Student: How can a binder grip the loops of kynurenine formamidase, from the Terrabacteria group, where charged and polar side chains surround a phenylalanine?

The target sequence is: MPKVYDVSMLIHEGMQVYKNKDEKRPKFETTSDFQTGSAHETRLHLDAHTGTHIDAELHMVPGGKTIETVGLDKLIGPCRVIDLTGVQDGITRADLEPHAPKAGEFLLFKTRNSFEETFNFEFIYLKEDGARYLAEIGVRGVGTDGLGVERSQPDHATHVALLSKDIVVLEGLRLKDVPAGTYFMIALPLKLSGIDAAPARVILFEGLEPGTLTFA

The starting minibinder is: GLTRLDVGGQVINLEQPNARDRSVIIIVKDVLVDGDDTMEDVVNMLKQVGLVLNEEEAQELVDKIREWLANQ

Tutor: It has to cover nonpolar surface while giving partners to the polar groups it takes out of water. Its first two helices and the loop between them face the site. Every structure here, and every gain, loss or tie, is a computational estimate rather than a measurement.

Student: What does D34Y do in the binder's first helix?

Tutor: That variant is far inferior by the score. The aspartate forms a salt bridge with target K19, and with tyrosine there is no reliable placement of the binder. Losing the charge pair may contribute.

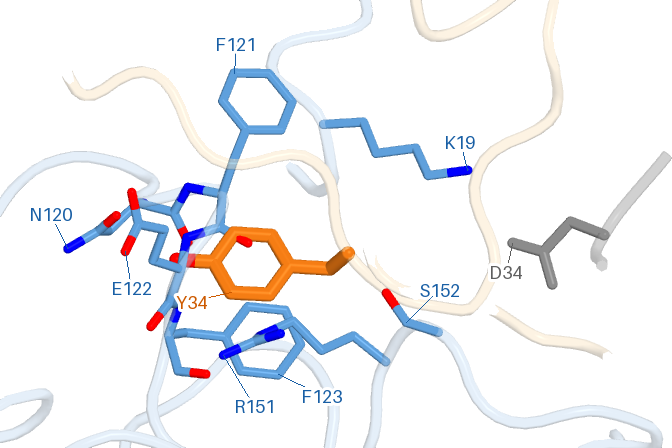
D34Y laid onto the parent's pose near target K19, F121 and S152, with the old side chain gray, the new one orange and target residues blue. Here and below, any dashes link polar atoms that lie close in one sampled model; some don't hold up in repeat predictions, and the text doesn't count them.

Student: And D37L, in the following loop?

Tutor: By the score, it is also far inferior. Binder D37 pairs with both K19 and K21 of the target, whereas leucine leaves the pose uncertain. A hydrocarbon presumably cannot replace a carboxylate beside two lysines.

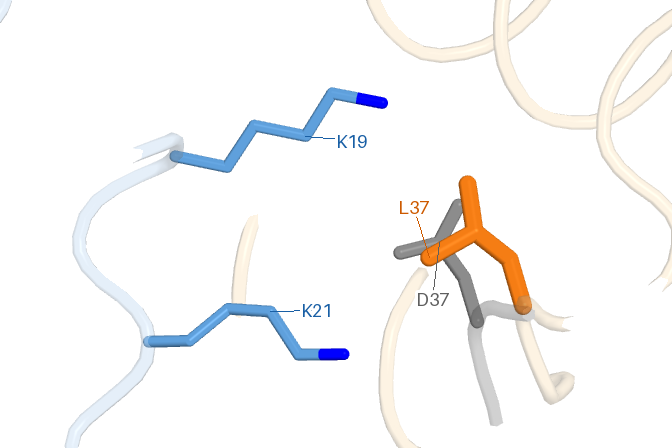
D37L beside target K19 and K21.

Student: What about V33T in the first helix?

Tutor: It comes out about level, so the parent sequence stays. Threonine resembles valine in shape and rests against the same target residues, S152, Q153 and P154. Binder D30 gains a hydrogen bond to target S152, while binder I26 loses contact with target R151.

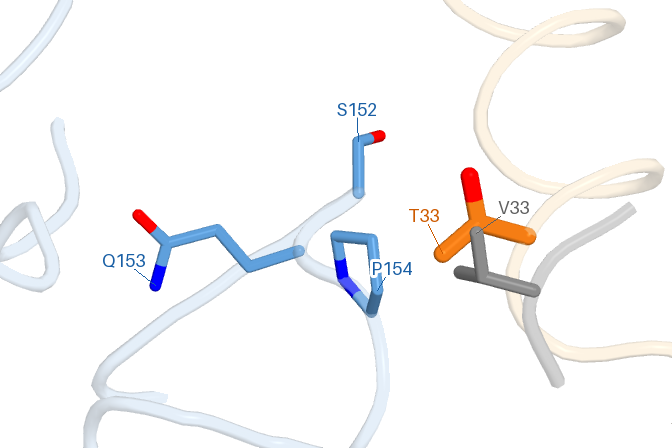
V33T with target S152, Q153 and P154.

Student: How does I26R/I27L fare, earlier in that helix?

Tutor: It is inferior by a wide margin. Binder I26 lies against target E122 and R151; arginine instead forms a salt bridge with E122, and position 27 loses its hold on target F121. The pose shifts, with binder D30 trading target K19 for R151. The new charge pairs apparently cannot make up for the disrupted arrangement.

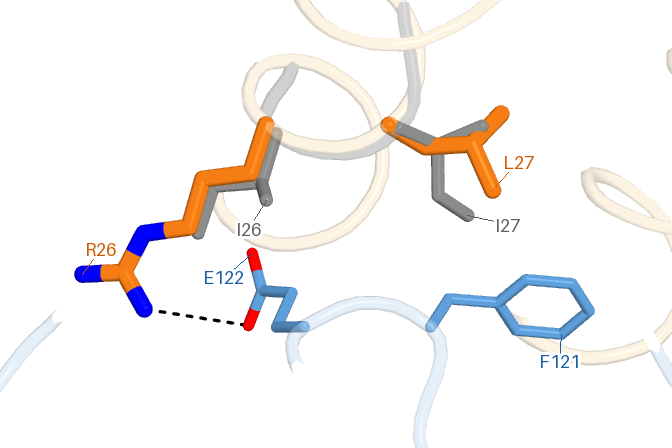
I26R/I27L near target F121 and E122, with the old binder laid onto the new pose.

Student: What happens with I27E/D30K?

Tutor: This variant is far inferior by the score and has no dependable pose. One swap puts a charge where isoleucine meets target F121; the other reverses the charge that pairs with target K19. Either could be responsible.

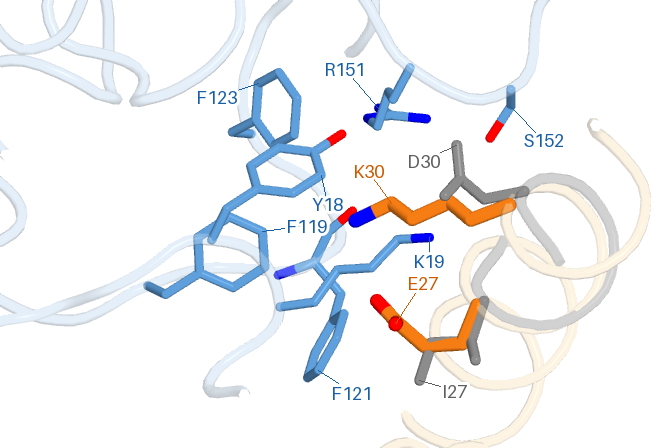
I27E/D30K laid onto the parent's pose near target K19, F121 and S152.

Student: And I27L alone?

Tutor: It is plainly inferior. Leucine still touches target F121, though binder V33 loses contact with target P154. Since the two side chains are isomers, I infer that isoleucine's branching fits better here.

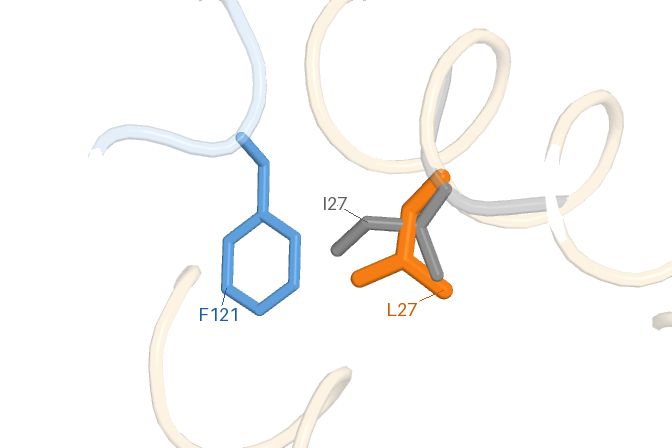
I27L beside target F121.

Student: What comes of S23D/V33S, both in the first helix?

Tutor: The score marks it as far inferior. Binder S23 hydrogen-bonds to target E122, but aspartate finds no lasting partner and may be repelled. Serine at binder position 33 keeps target S152 but gives up Q153 and P154. The two effects cannot be separated here.

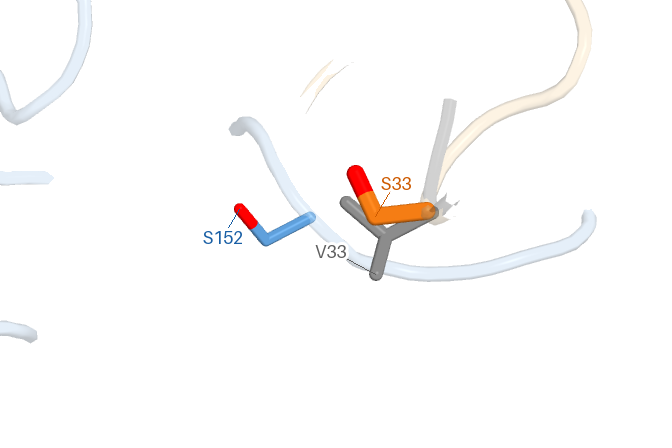
V33S near target S152, with the old binder laid onto the new pose.

Student: How does S23A compare with the parent sequence?

Tutor: They are roughly tied. Alanine cannot make serine's hydrogen bond and only grazes target E122, which suggests that the bond is dispensable.

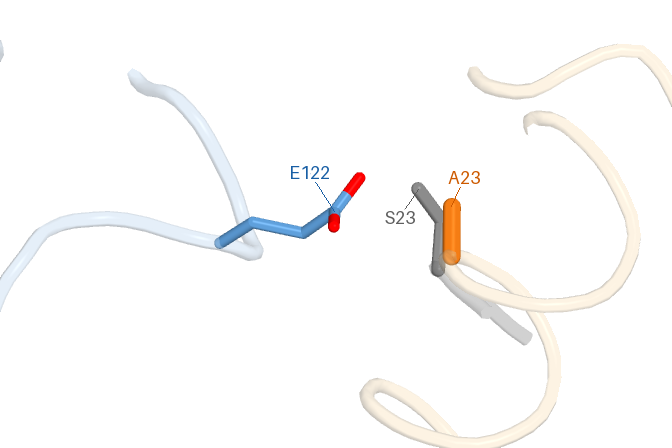
S23A beside target E122.

Student: And S23N/I26V?

Tutor: Again the score hardly moves, and the starting design remains the parent sequence. Asparagine brushes target F121 and E122 without serine's hydrogen bond, while valine keeps target E122 but loses R151. Together, those losses seem tolerable.

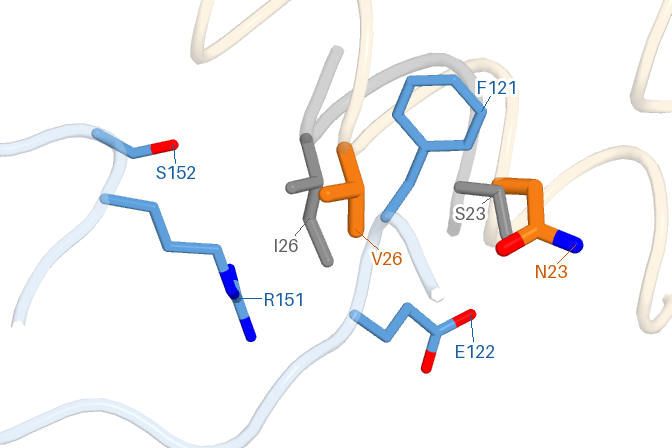
S23N/I26V with target F121, E122, R151 and S152.

Student: What does I26A do?

Tutor: It is far superior by the score and becomes the parent sequence. Where isoleucine presses against target E122 and R151, alanine only skims them, along with F121 and S152. The backbone of binder D30 gains a hydrogen bond to target S152. Perhaps the small, helix-favoring residue lets the helix settle against these loops, while valine is still too bulky.

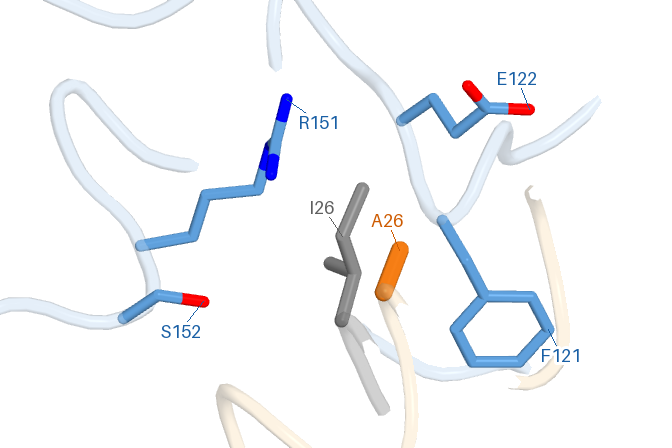
I26A among target F121, E122, R151 and S152.

Student: What about E57N, in the third helix?

Tutor: It makes no appreciable difference and is not kept. Neither glutamate nor asparagine has a lasting contact with the target.

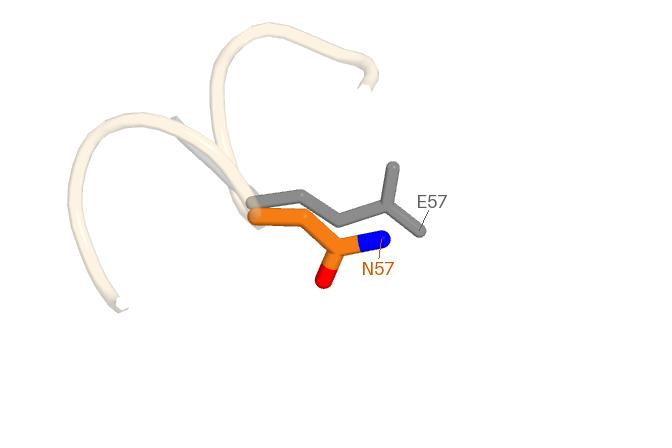
E57N, with no target residue near enough to draw.

Student: And N71E, near the binder's C terminus?

Tutor: That is another tie, leaving the parent sequence unchanged. This position does not engage the target before or after, so the added charge has no evident partner there.

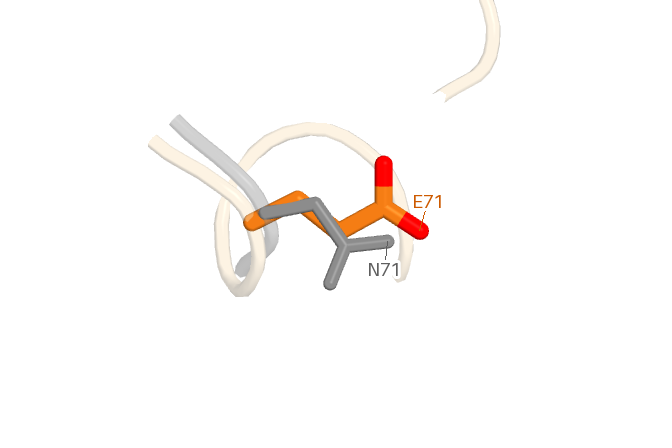
N71E, with no target residue within drawing range.

Student: How does R22N/D37S turn out?

Tutor: It is far inferior by the score. In the parent sequence, R22 on the first helix forms a salt bridge with target E122, and binder D37 bridges target K19 and K21. The neutral replacements only just reach E122 and K19, respectively. Lost charge pairing is the likely cause, though each swap's share is unknown.

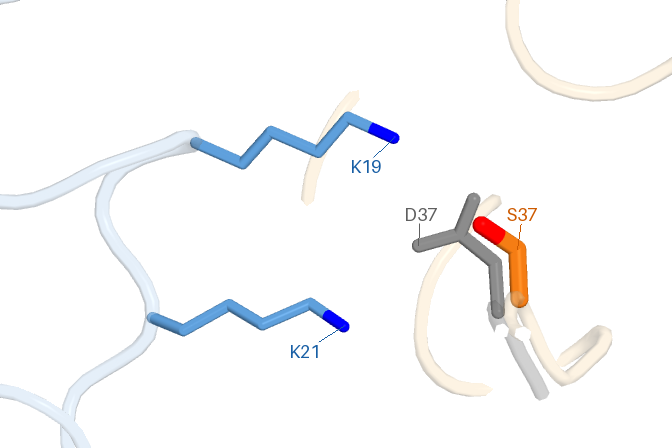
D37S beside target K19 and K21.

Student: What about two tyrosines, S23Y/V33Y?

Tutor: The pair is inferior to the parent sequence. Binder Y23 leans on target E122, which serine now only grazes, and binder Y33 covers the same target stretch as valine, S152 to P154. These contacts do not explain the decline.

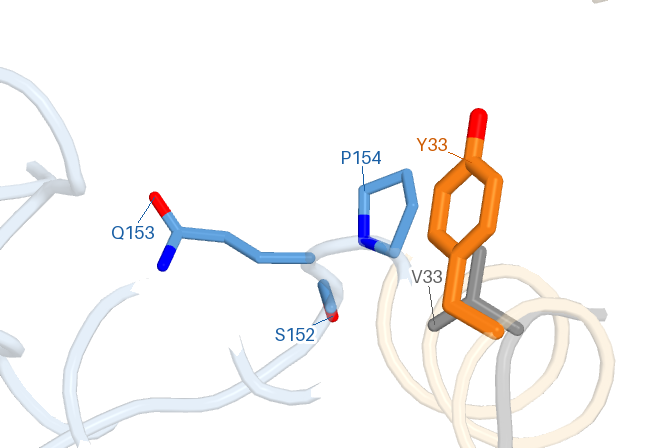
V33Y with target S152, Q153 and P154.

Student: What does V33T do with I26A present?

Tutor: It is about even once more and is not carried forward. Threonine preserves valine's contacts, and binder D30 again gains a hydrogen bond to target S152. An extra hydrogen bond need not improve a design.

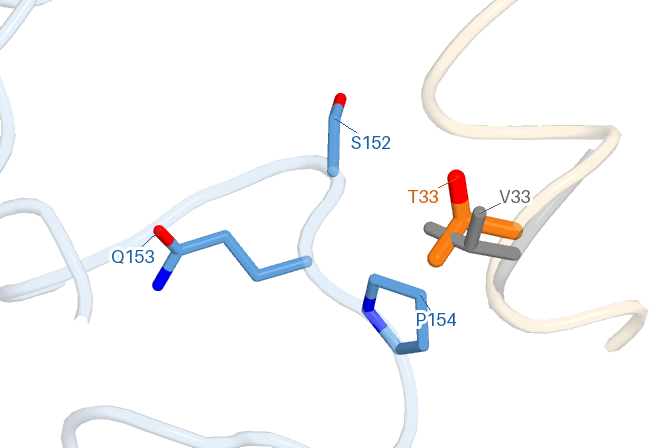
V33T next to target S152, Q153 and P154.

Student: And D34Y/V52D?

Tutor: This variant is superior by the score, and both swaps join I26A in the parent sequence. Binder position 34 gives up its salt bridge with target K19. The tyrosine instead hydrogen-bonds to the backbone of target S152 and Q153 and lies against both, as well as H156. Binder K29 and D30 add contacts with target S152, and binder R22 with target E122. Binder position 52, in a loop, has no stable target contact as either residue.

Student: How does that square with D34Y on its own?

Tutor: That variant lacks both I26A and V52D. Alanine may seat the helix so that tyrosine can reach the target loop, but the added aspartate could also matter, perhaps by restoring net charge. No variant separates these possibilities, so the gain belongs to the pair.

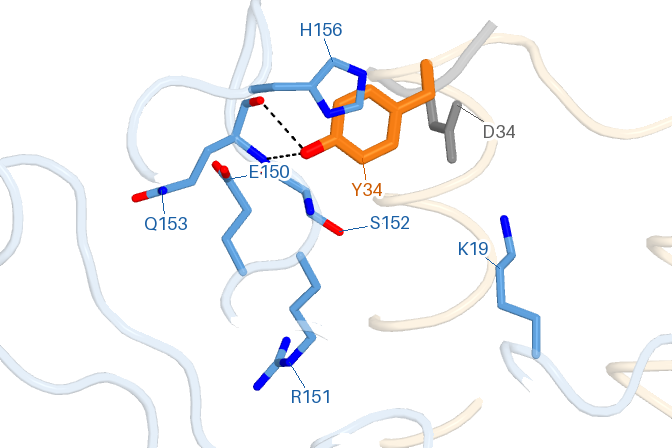
D34Y with target K19, S152, Q153 and H156.

Student: What does A19I do, early in the first helix?

Tutor: The score is essentially unchanged, so the parent sequence stands. Alanine has only a glancing contact with target E122, and isoleucine makes no persistent one despite its size.

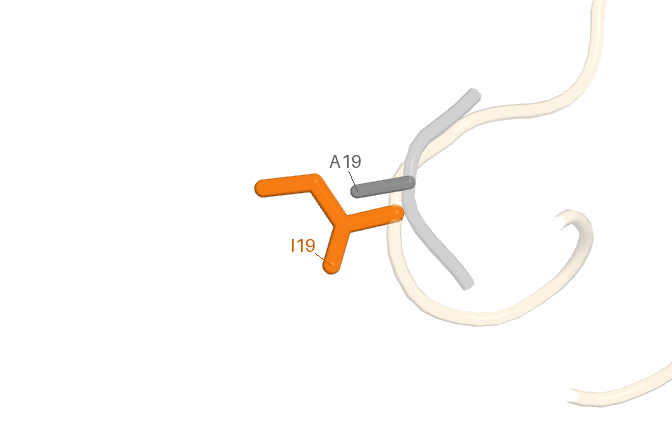
A19I, with no target residue close enough to show.

Student: And Y34L/D37Q?

Tutor: By the score it is far inferior, and the binder can no longer be placed reliably. Leucine lacks tyrosine's ring and hydroxyl for engaging target S152 and Q153, while glutamine has no charge to offer target K19 and K21. Both losses plausibly matter.

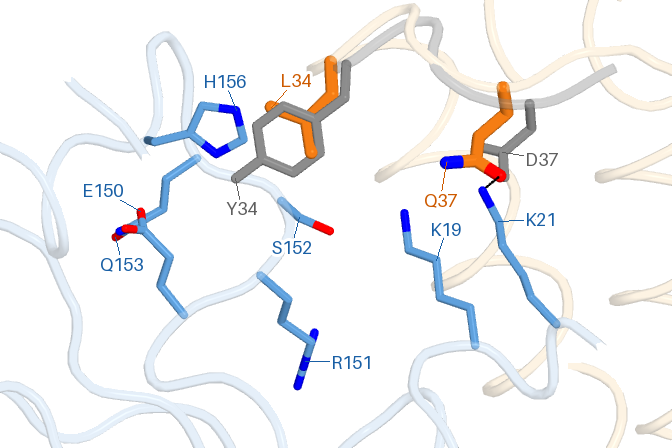
Y34L/D37Q near target K19, K21, S152, Q153 and H156.

Student: Which design is best overall?

Tutor: The one carrying I26A/D34Y/V52D. It is far superior to the start by the score, and its interface is predicted with confidence.

Its sequence is: GLTRLDVGGQVINLEQPNARDRSVIAIVKDVLVYGDDTMEDVVNMLKQVGLDLNEEEAQELVDKIREWLANQ

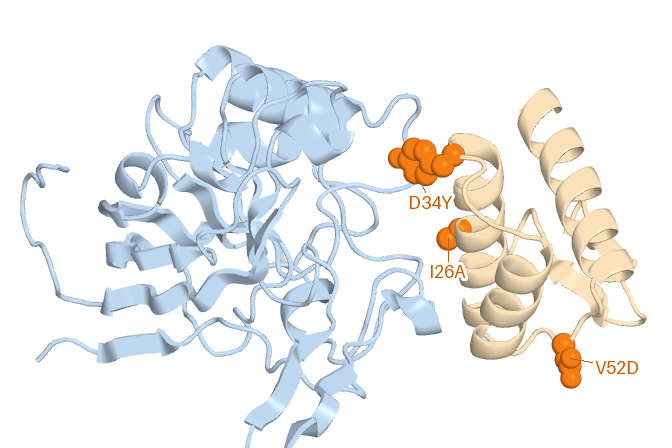
The whole final complex, with the target pale blue, the binder pale orange and the side chains of I26A/D34Y/V52D as orange spheres.

Student: So what does this target want from a binder?

Tutor: The predictions favor carboxylates facing the target's lysines: binder D30 at K19, binder D41 at K21, and binder D37 at both. Every variant that replaces D37 is far inferior, although only D37L isolates that position. Binder R22 supplies a positive charge for target E122.

Around target F121, they favor nonpolar side chains, with isoleucine over leucine at binder position 27 and a small alanine at 26, the clearest single gain. Binder M45 and V49 complete that patch, and binder Q48 hydrogen-bonds to target N20, but no swap tests these second-helix residues or D41.

Along target S152 to H156, they favor a compact, branched valine or threonine at binder position 33, and tyrosine at 34 when A26 and D52 accompany it. They argue against neutralizing binder D37, and against combinations that put charge at 26 or 27, reverse it at 30, or pair an acid at 23 with serine at 33.